An ACT domain-containing protein from Archaea poses a mixed chemical problem. Its site sets a nonpolar helix face beside a strand edge bordered by both acidic and basic side chains, so a partner meets oily surface, backbone hydrogen-bonding groups and opposing charges within a short distance.

Target sequence: MWPSVRKQFSRQIVRADIVKKMIECGIRVADDLRLYVGDVEVDYSAVARAVNVDRRVVKQTVKQIKGNRFLNGLFSNLAPIGSSLVPVASKLGYSAIVIEADPRKSGVIAAVAGVLAKHDLVIRQALADDPDMVPEAKMTLVVEGSLSGKAMEELNDLKLVKSIKILK

Starting minibinder, 70 residues: SDDPDTVKLRFAYEDEDGNERWYEVPVDEDDTMYDAALKIKAQAEATPGAKSYYSIDANGDITVSSLPPQ

Structure prediction before any mutation:
Amino acid sequence: MWPSVRKQFSRQIVRADIVKKMIECGIRVADDLRLYVGDVEVDYSAVARAVNVDRRVVKQTVKQIKGNRFLNGLFSNLAPIGSSLVPVASKLGYSAIVIEADPRKSGVIAAVAGVLAKHDLVIRQALADDPDMVPEAKMTLVVEGSLSGKAMEELNDLKLVKSIKILK
Amino acid sequence: SDDPDTVKLRFAYEDEDGNERWYEVPVDEDDTMYDAALKIKAQAEATPGAKSYYSIDANGDITVSSLPPQ
């Protein structure tokens, strides 16, 4: 998705940044040009502040989206994927594991799954970055319960991953 | 026996009645993270009550959640 969208803004770096932020947050554009995350209206000024750009550029970007059949089709239906549990994981009795690895390399997920299965860990949420949208793509697993010191050691010893971080 | 092809990811979800349920996704040494994402999607779609917890964009990027989106 992102390469096709980025192509529509190939010489408009600031507008591409705005559109990238809108995709990341799941901000859709209604027919009346209002912005929403789900049912929650989002001000143009809020988007402008988040990207550190002039509100007028956000307005022009929204007009460009609605004037393009491909972009309009996409952004009219864009929804947030869901809330990350990571910031609240410890309060819910969960643990968050951030895996930095090449998502196209075989064997990574099997190695991780082996450790999780050995320790009877159950996944509540899996979040994966789009490697085309961020320079350091990560996969985050929110699992039930606490990771034992041995489970953390086994995850950290996996040779196929660049890094593993356990968030508390 | 100790078949390495039976390594499984276990996902928890909450059904429409609020009961905790599970599904498992088998992964093997040939799977990439993208291969596993497709397997997760397929299993979630085949699991009654779990479809409301998953989204996939046009590029195949997957978010899998045990929490209802509503």

All structures and binding outcomes described here were computed, and none was measured. Each candidate was built on the running best and compared with it, and substitutions were always in the binder.

## Candidate 1

E20→F + A36→R + N59→D replaced a salt bridge partner of target R124 and residues touching target I109 and M1, respectively. The variant was predicted to bind far more weakly than the starting design. No reliable complex emerged; crowding a long, charged arginine against I109 was one possible cause.

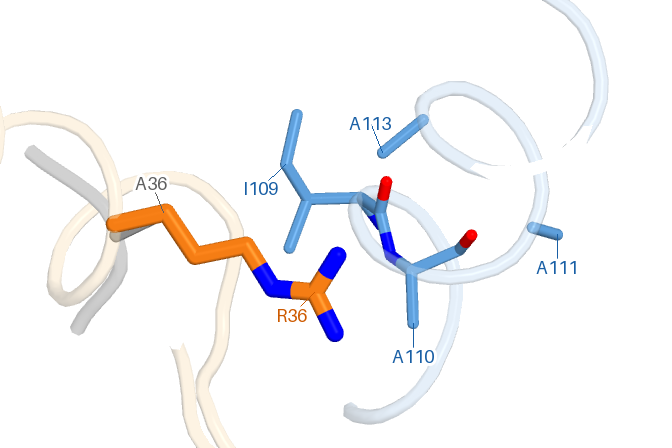
A36→R overlaid on the earlier pose, with the old side chain gray, the new one orange and target residues, including I109 and A113, blue. In every panel, a dashed line is a polar contact in that particular model; only those that persist from model to model count as bonds in the text.

## Candidate 2

Before D31→Y + T63→W + L67→Y, D31 shared a backbone hydrogen bond with target G107, T63 touched target I81 and L127, and L67 touched target L85. Binding was expected to be much weaker. The binder could not be placed with confidence, perhaps because the aromatic rings needed too much room.

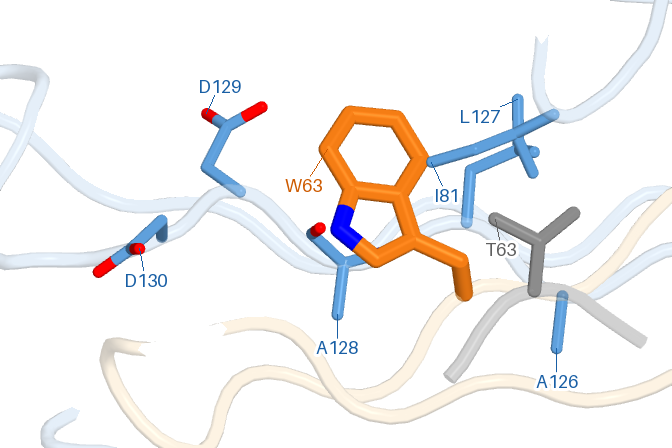
T63→W overlaid near target I81 and L127.

## Candidate 3

V7→N + A12→D + V64→K altered a contact with target A113 and residues whose backbones paired with target I123 and A126. The modelled binder engaged far less readily. Its position became uncertain, plausibly because polar groups are costly to bury where nonpolar ones sat.

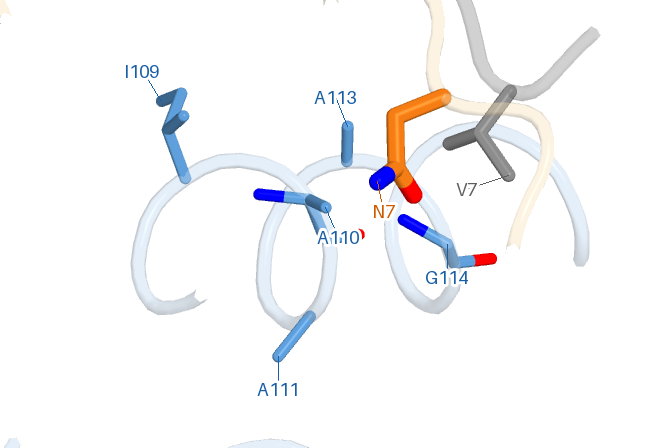
V7→N overlaid near target A110 and A113.

## Candidate 4

R10→G + D31→L changed a strand residue that rested on target V122 and paired with target I123, plus the loop partner of target G107. The pair seemed to hurt predicted binding severely. No dependable pose remained, and flexible glycine may have loosened the strand.

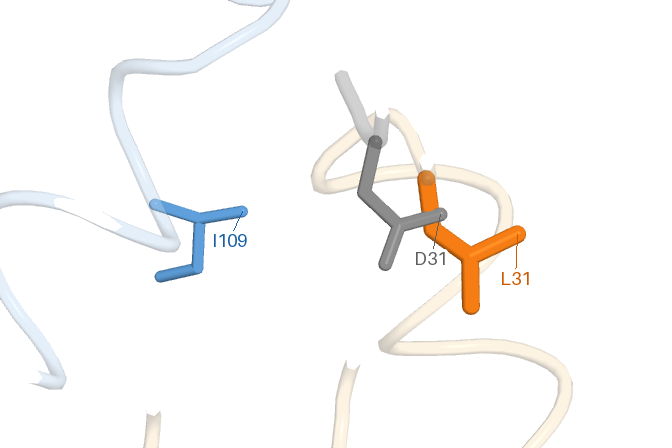
D31→L overlaid near target I109.

## Candidate 5

In D61→S + L67→E, the aspartate had no lasting contact and the leucine lay against target L85. Introducing them increased predicted affinity, and both were carried forward. S61 hydrogen-bonded to target D129, and E67 formed a salt bridge with target R124. These complementary pairings probably outweighed losses elsewhere, including D31's backbone bond.

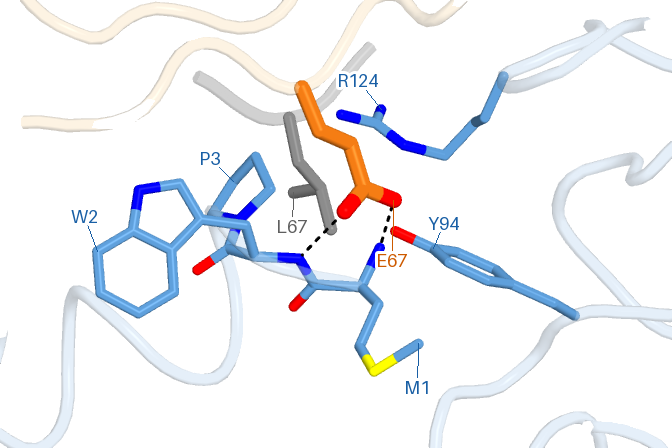
L67→E near target Y94 and R124.

## Candidate 6

N59→H + S66→M replaced an asparagine grazing target D130, M133 and V134 and a serine bonded to target R124's backbone through both main chain and side chain. Weaker binding was predicted. H59 remained peripheral, while M66 kept only the main-chain bond, suggesting that the hydroxyl mattered.

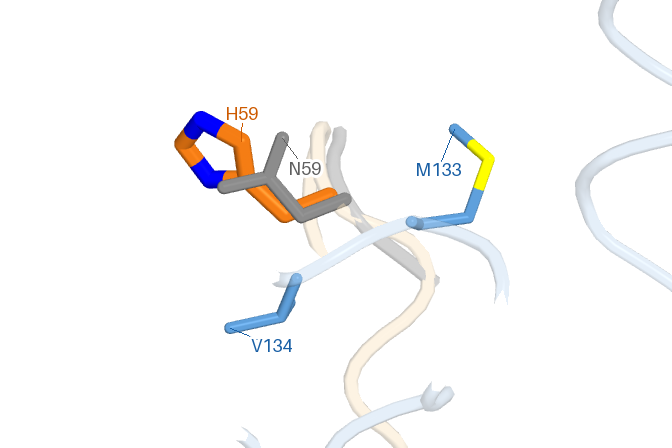
N59→H near target M133 and V134.

## Candidate 7

L9→M + Y23→F changed a leucine packed against target A113 and I123 and a tyrosine without steady contact. Binding was expected to be stronger, and both were kept. M9 retained those partners, F23 stayed unengaged, and binder S55 gained a bond to target G82's backbone. The contacts at the substituted positions did not explain the gain.

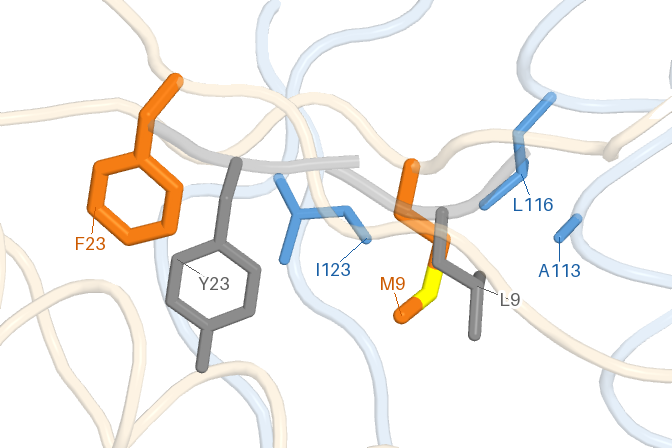
L9→M + Y23→F, with target A113, L116 and I123.

## Candidate 8

Before E20→R + D28→T + S52→T, E20 bridged to target R124 but lay near acidic target E144, D28 brushed target A110, and S52 had no steady partner. The modelled binder bound more readily and became the running best. R20 bridged to E144 while sitting near the like-charged R124. Binder S55 lost its contacts, but binder Y54 and I56 engaged target N77, with I56 also reaching target L74. The charge reversal may have settled the binder differently, although it was not tested alone.

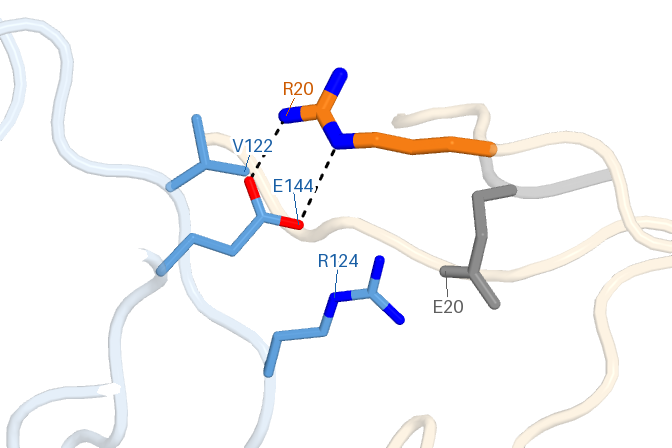
E20→R near target R124 and E144.

## Candidate 9

D31→N + S61→L altered a marginal loop contact and the hydrogen bond to target D129. The pair seemed neutral for predicted binding and was not kept. N31 stayed marginal, while L61 lay along target L127, A128 and D129, apparently offsetting the lost bond with packing.

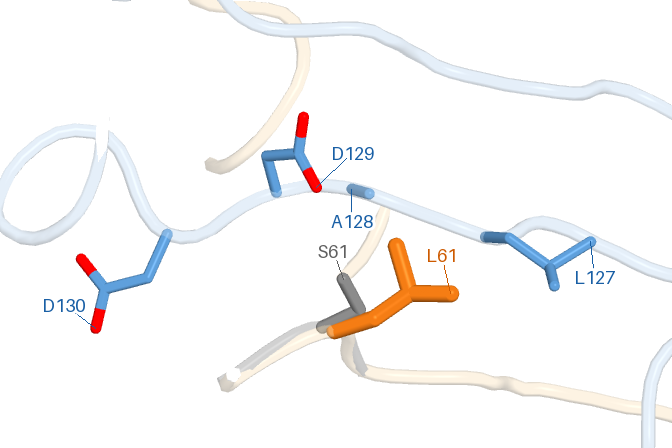
S61→L near target L127, A128 and D129.

## Candidate 10

Y54→F + I56→V + S65→Y involved Y54 against target N77 and S65 bonded to target Q125; I56 touched target M1 and L74 and paired with the backbone of target N77 and A79. The substitutions sharply decreased computed affinity. F54 and V56 lost those contacts, and Y65 touched target G82 and Q125 without the hydrogen bond. A loosened third binder strand may have been responsible.

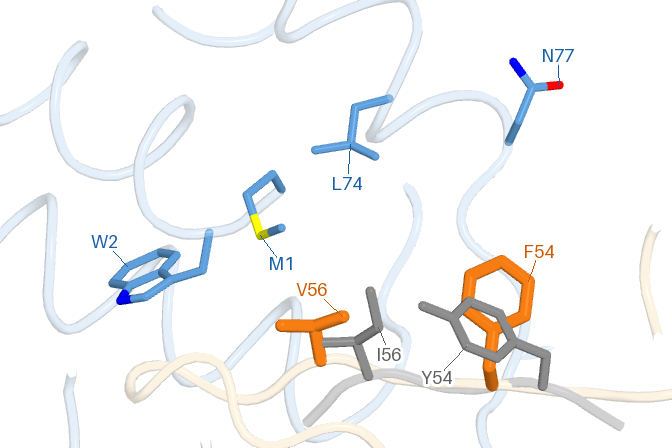
Y54→F + I56→V near target M1, L74 and N77.

## Candidate 11

R20→P + D57→E replaced the partners of target E144 and I81. Far weaker binding was predicted. P20 made no lasting contact, E57 only skimmed target M1 and I81, and contacts with target N77 disappeared. Proline removed the charge and probably also disturbed its strand.

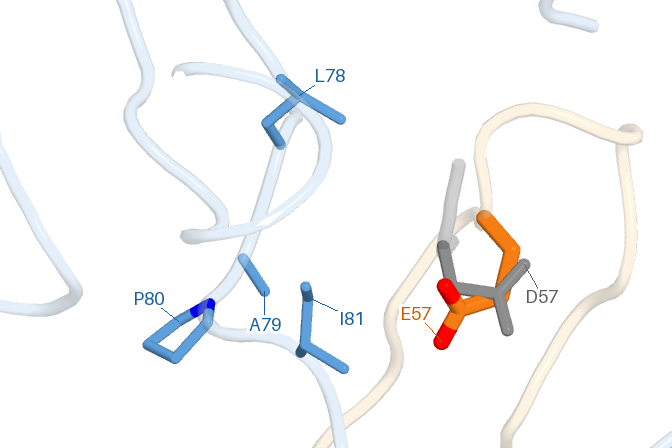
D57→E near target P80 and I81.

## Candidate 12

Before V64→Y + E67→F, V64 paired with target A126's backbone, while E67 touched target L85, hydrogen-bonded to target Y94 and bridged to target R124. Binding was expected to be weaker. Y64 lost the backbone bond and F67 kept only L85, suggesting that aromatic bulk could not replace these polar links.

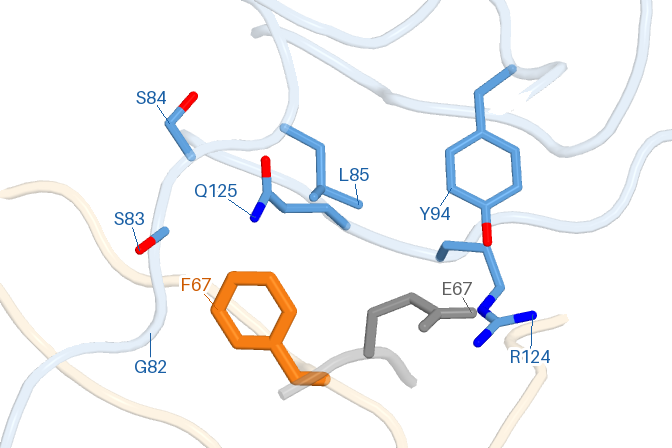
E67→F near target L85, Y94 and R124.

## Candidate 13

V27→K + Y34→F changed a valine on target I109 and A110 and a tyrosine lying along target A128 to P131. The modelled binder bound much less readily. No trustworthy complex was found; charge on a nonpolar patch was a likely cause, though the missing hydroxyl could have contributed.

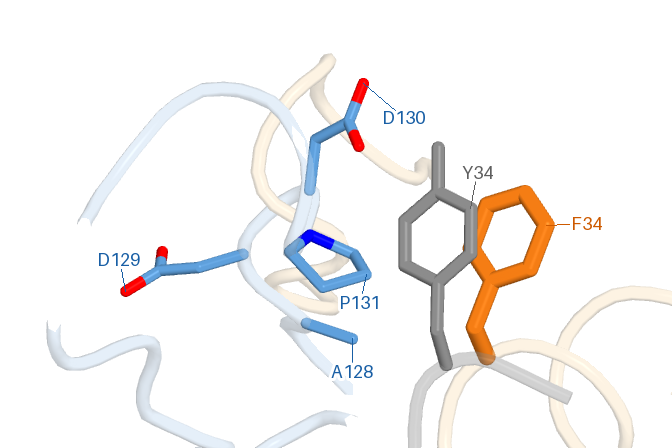
Y34→F overlaid near target A128 to P131.

## Candidate 14

V7→I + V27→F + I62→P altered valines on the target helix bearing I109 and A113, plus the backbone partner of target A128. The set seemed to damage predicted binding badly. I7 reached more of the helix, F27 lost target A110, and P62 kept a backbone bond, but binder A12 and Y34 lost packing. Added bulk or proline's rigidity may have displaced these neighbours.

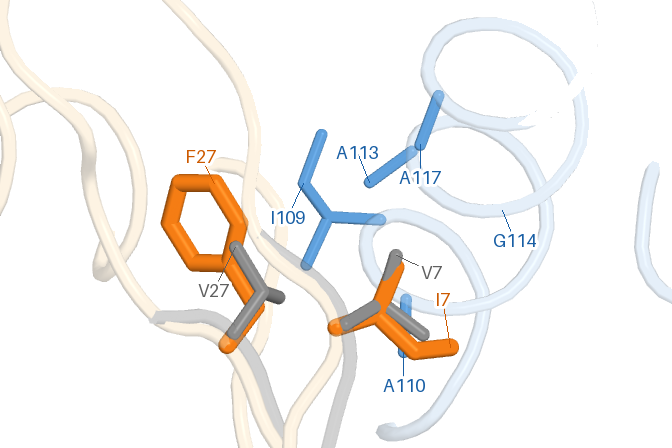
V7→I + V27→F near target I109, A110 and A113.

## Candidate 15

D31→L + S65→I replaced a lightly engaged loop residue and the serine bonded to target Q125. Introducing them greatly decreased predicted affinity. The binder shifted, and although L31 gained a backbone bond to target G107, I65 had no steady partner. As in candidate 10, losing the serine may have been costly.

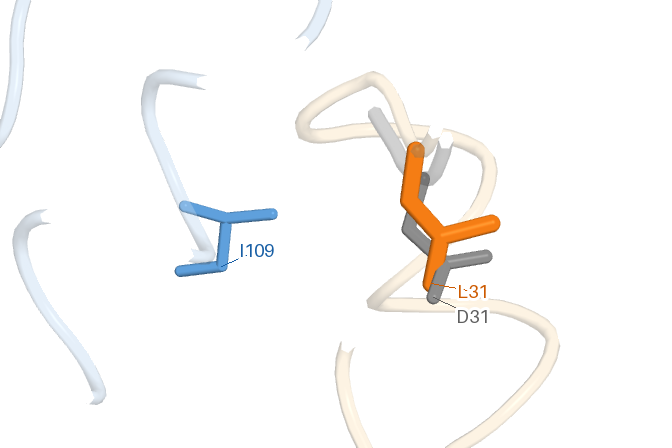
D31→L near target I109.

## Candidate 16

E16→P + R20→E + Y54→F changed an unengaged loop residue and the partners of target E144 and N77. The variant was predicted to bind more weakly. P16 stayed unengaged, F54 still touched N77, and E20 again bridged to target R124 close to E144. This fitted a preference for positive charge at position 20 without isolating it.

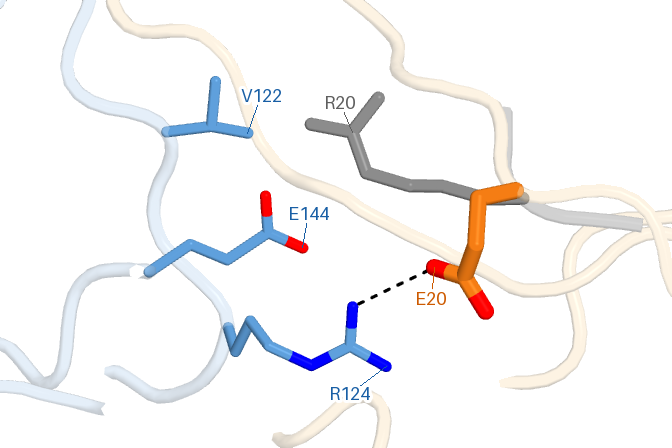
R20→E near target R124 and E144.

## Candidate 17

M9→Y + A12→Y + V27→F replaced residues that together covered target I109, A110, A113, I123 and R124. Binding was expected to be far weaker. The complex could not be modelled reliably, presumably because the rings overfilled a closely packed surface.

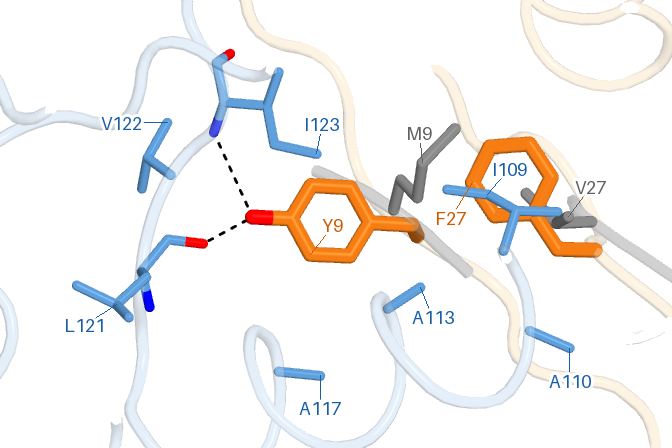
M9→Y + V27→F overlaid near target I109, A113 and I123.

## Candidate 18

R20→A + D57→A shortened the side chains meeting target E144 and I81. The modelled binder attached far less readily. The salt bridge vanished, A57 scarcely reached I81, and binder Y54 and I56 lost their packing. As in candidate 11, one or both original residues appeared to support the third strand.

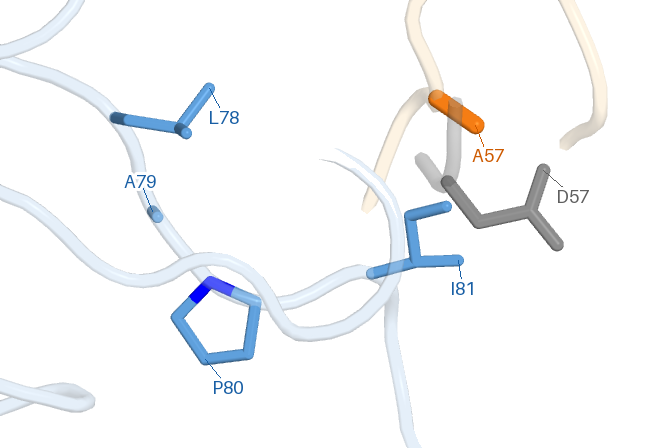
D57→A near target P80 and I81.

## Candidate 19

R20→D + E29→K reversed the charges of the residue bridging to target E144 and a loop residue bonded to target S106 and G107. The pair seemed to hurt predicted binding. D20 found no stable partner and K29 kept only the G107 bond; either loss could have accounted for the decline.

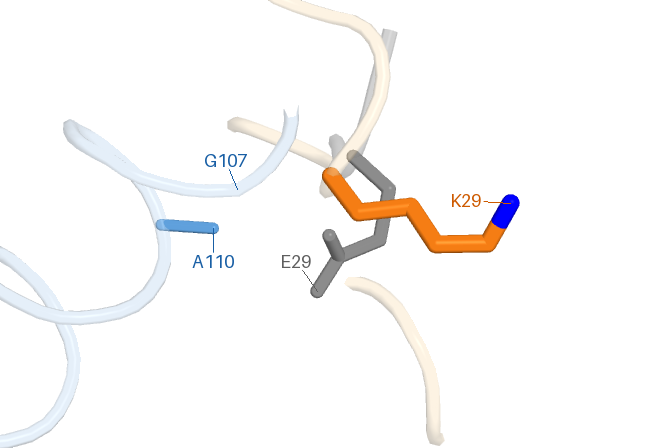
E29→K near target G107 and A110.

## The resulting design

Candidate 8 was the best overall, carrying L9→M + E20→R + Y23→F + D28→T + S52→T + D61→S + L67→E. It was predicted to bind far better than the starting design, through a confidently modelled interface.

Final sequence: SDDPDTVKMRFAYEDEDGNRRWFEVPVTEDDTMYDAALKIKAQAEATPGAKTYYSIDANGSITVSSEPPQ

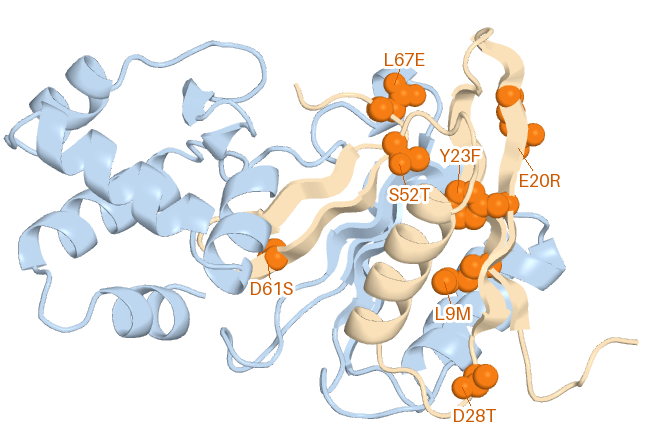
The final complex, with the target pale blue, the binder pale orange and side chains that differ from the start as orange spheres.

Because substitutions came in groups, preferences at single positions remained inferences. The predictions favored modest nonpolar side chains at binder V7, M9, V27 and A36 against the target's I109 and A113 face, with binder M33 and Y34 packing nearby. They also favored preserving the backbone pairing of binder residues 10, 12, 62, 64 and 66 with target I123 to A128, and the contacts of binder Y54, I56 and D57 around target N77 and I81.

Among polar positions, the favored arrangement set binder R20 opposite target E144, binder E67 opposite target R124 and Y94, and serines at 65 and 66 for hydrogen bonding. Position 61 accepted serine or leucine. The predictions disfavored sets that put charge or aromatic bulk on the nonpolar patch, introduced glycine or proline into interface strands, or exchanged the polar side chains at 65 to 67 for larger, more hydrophobic ones.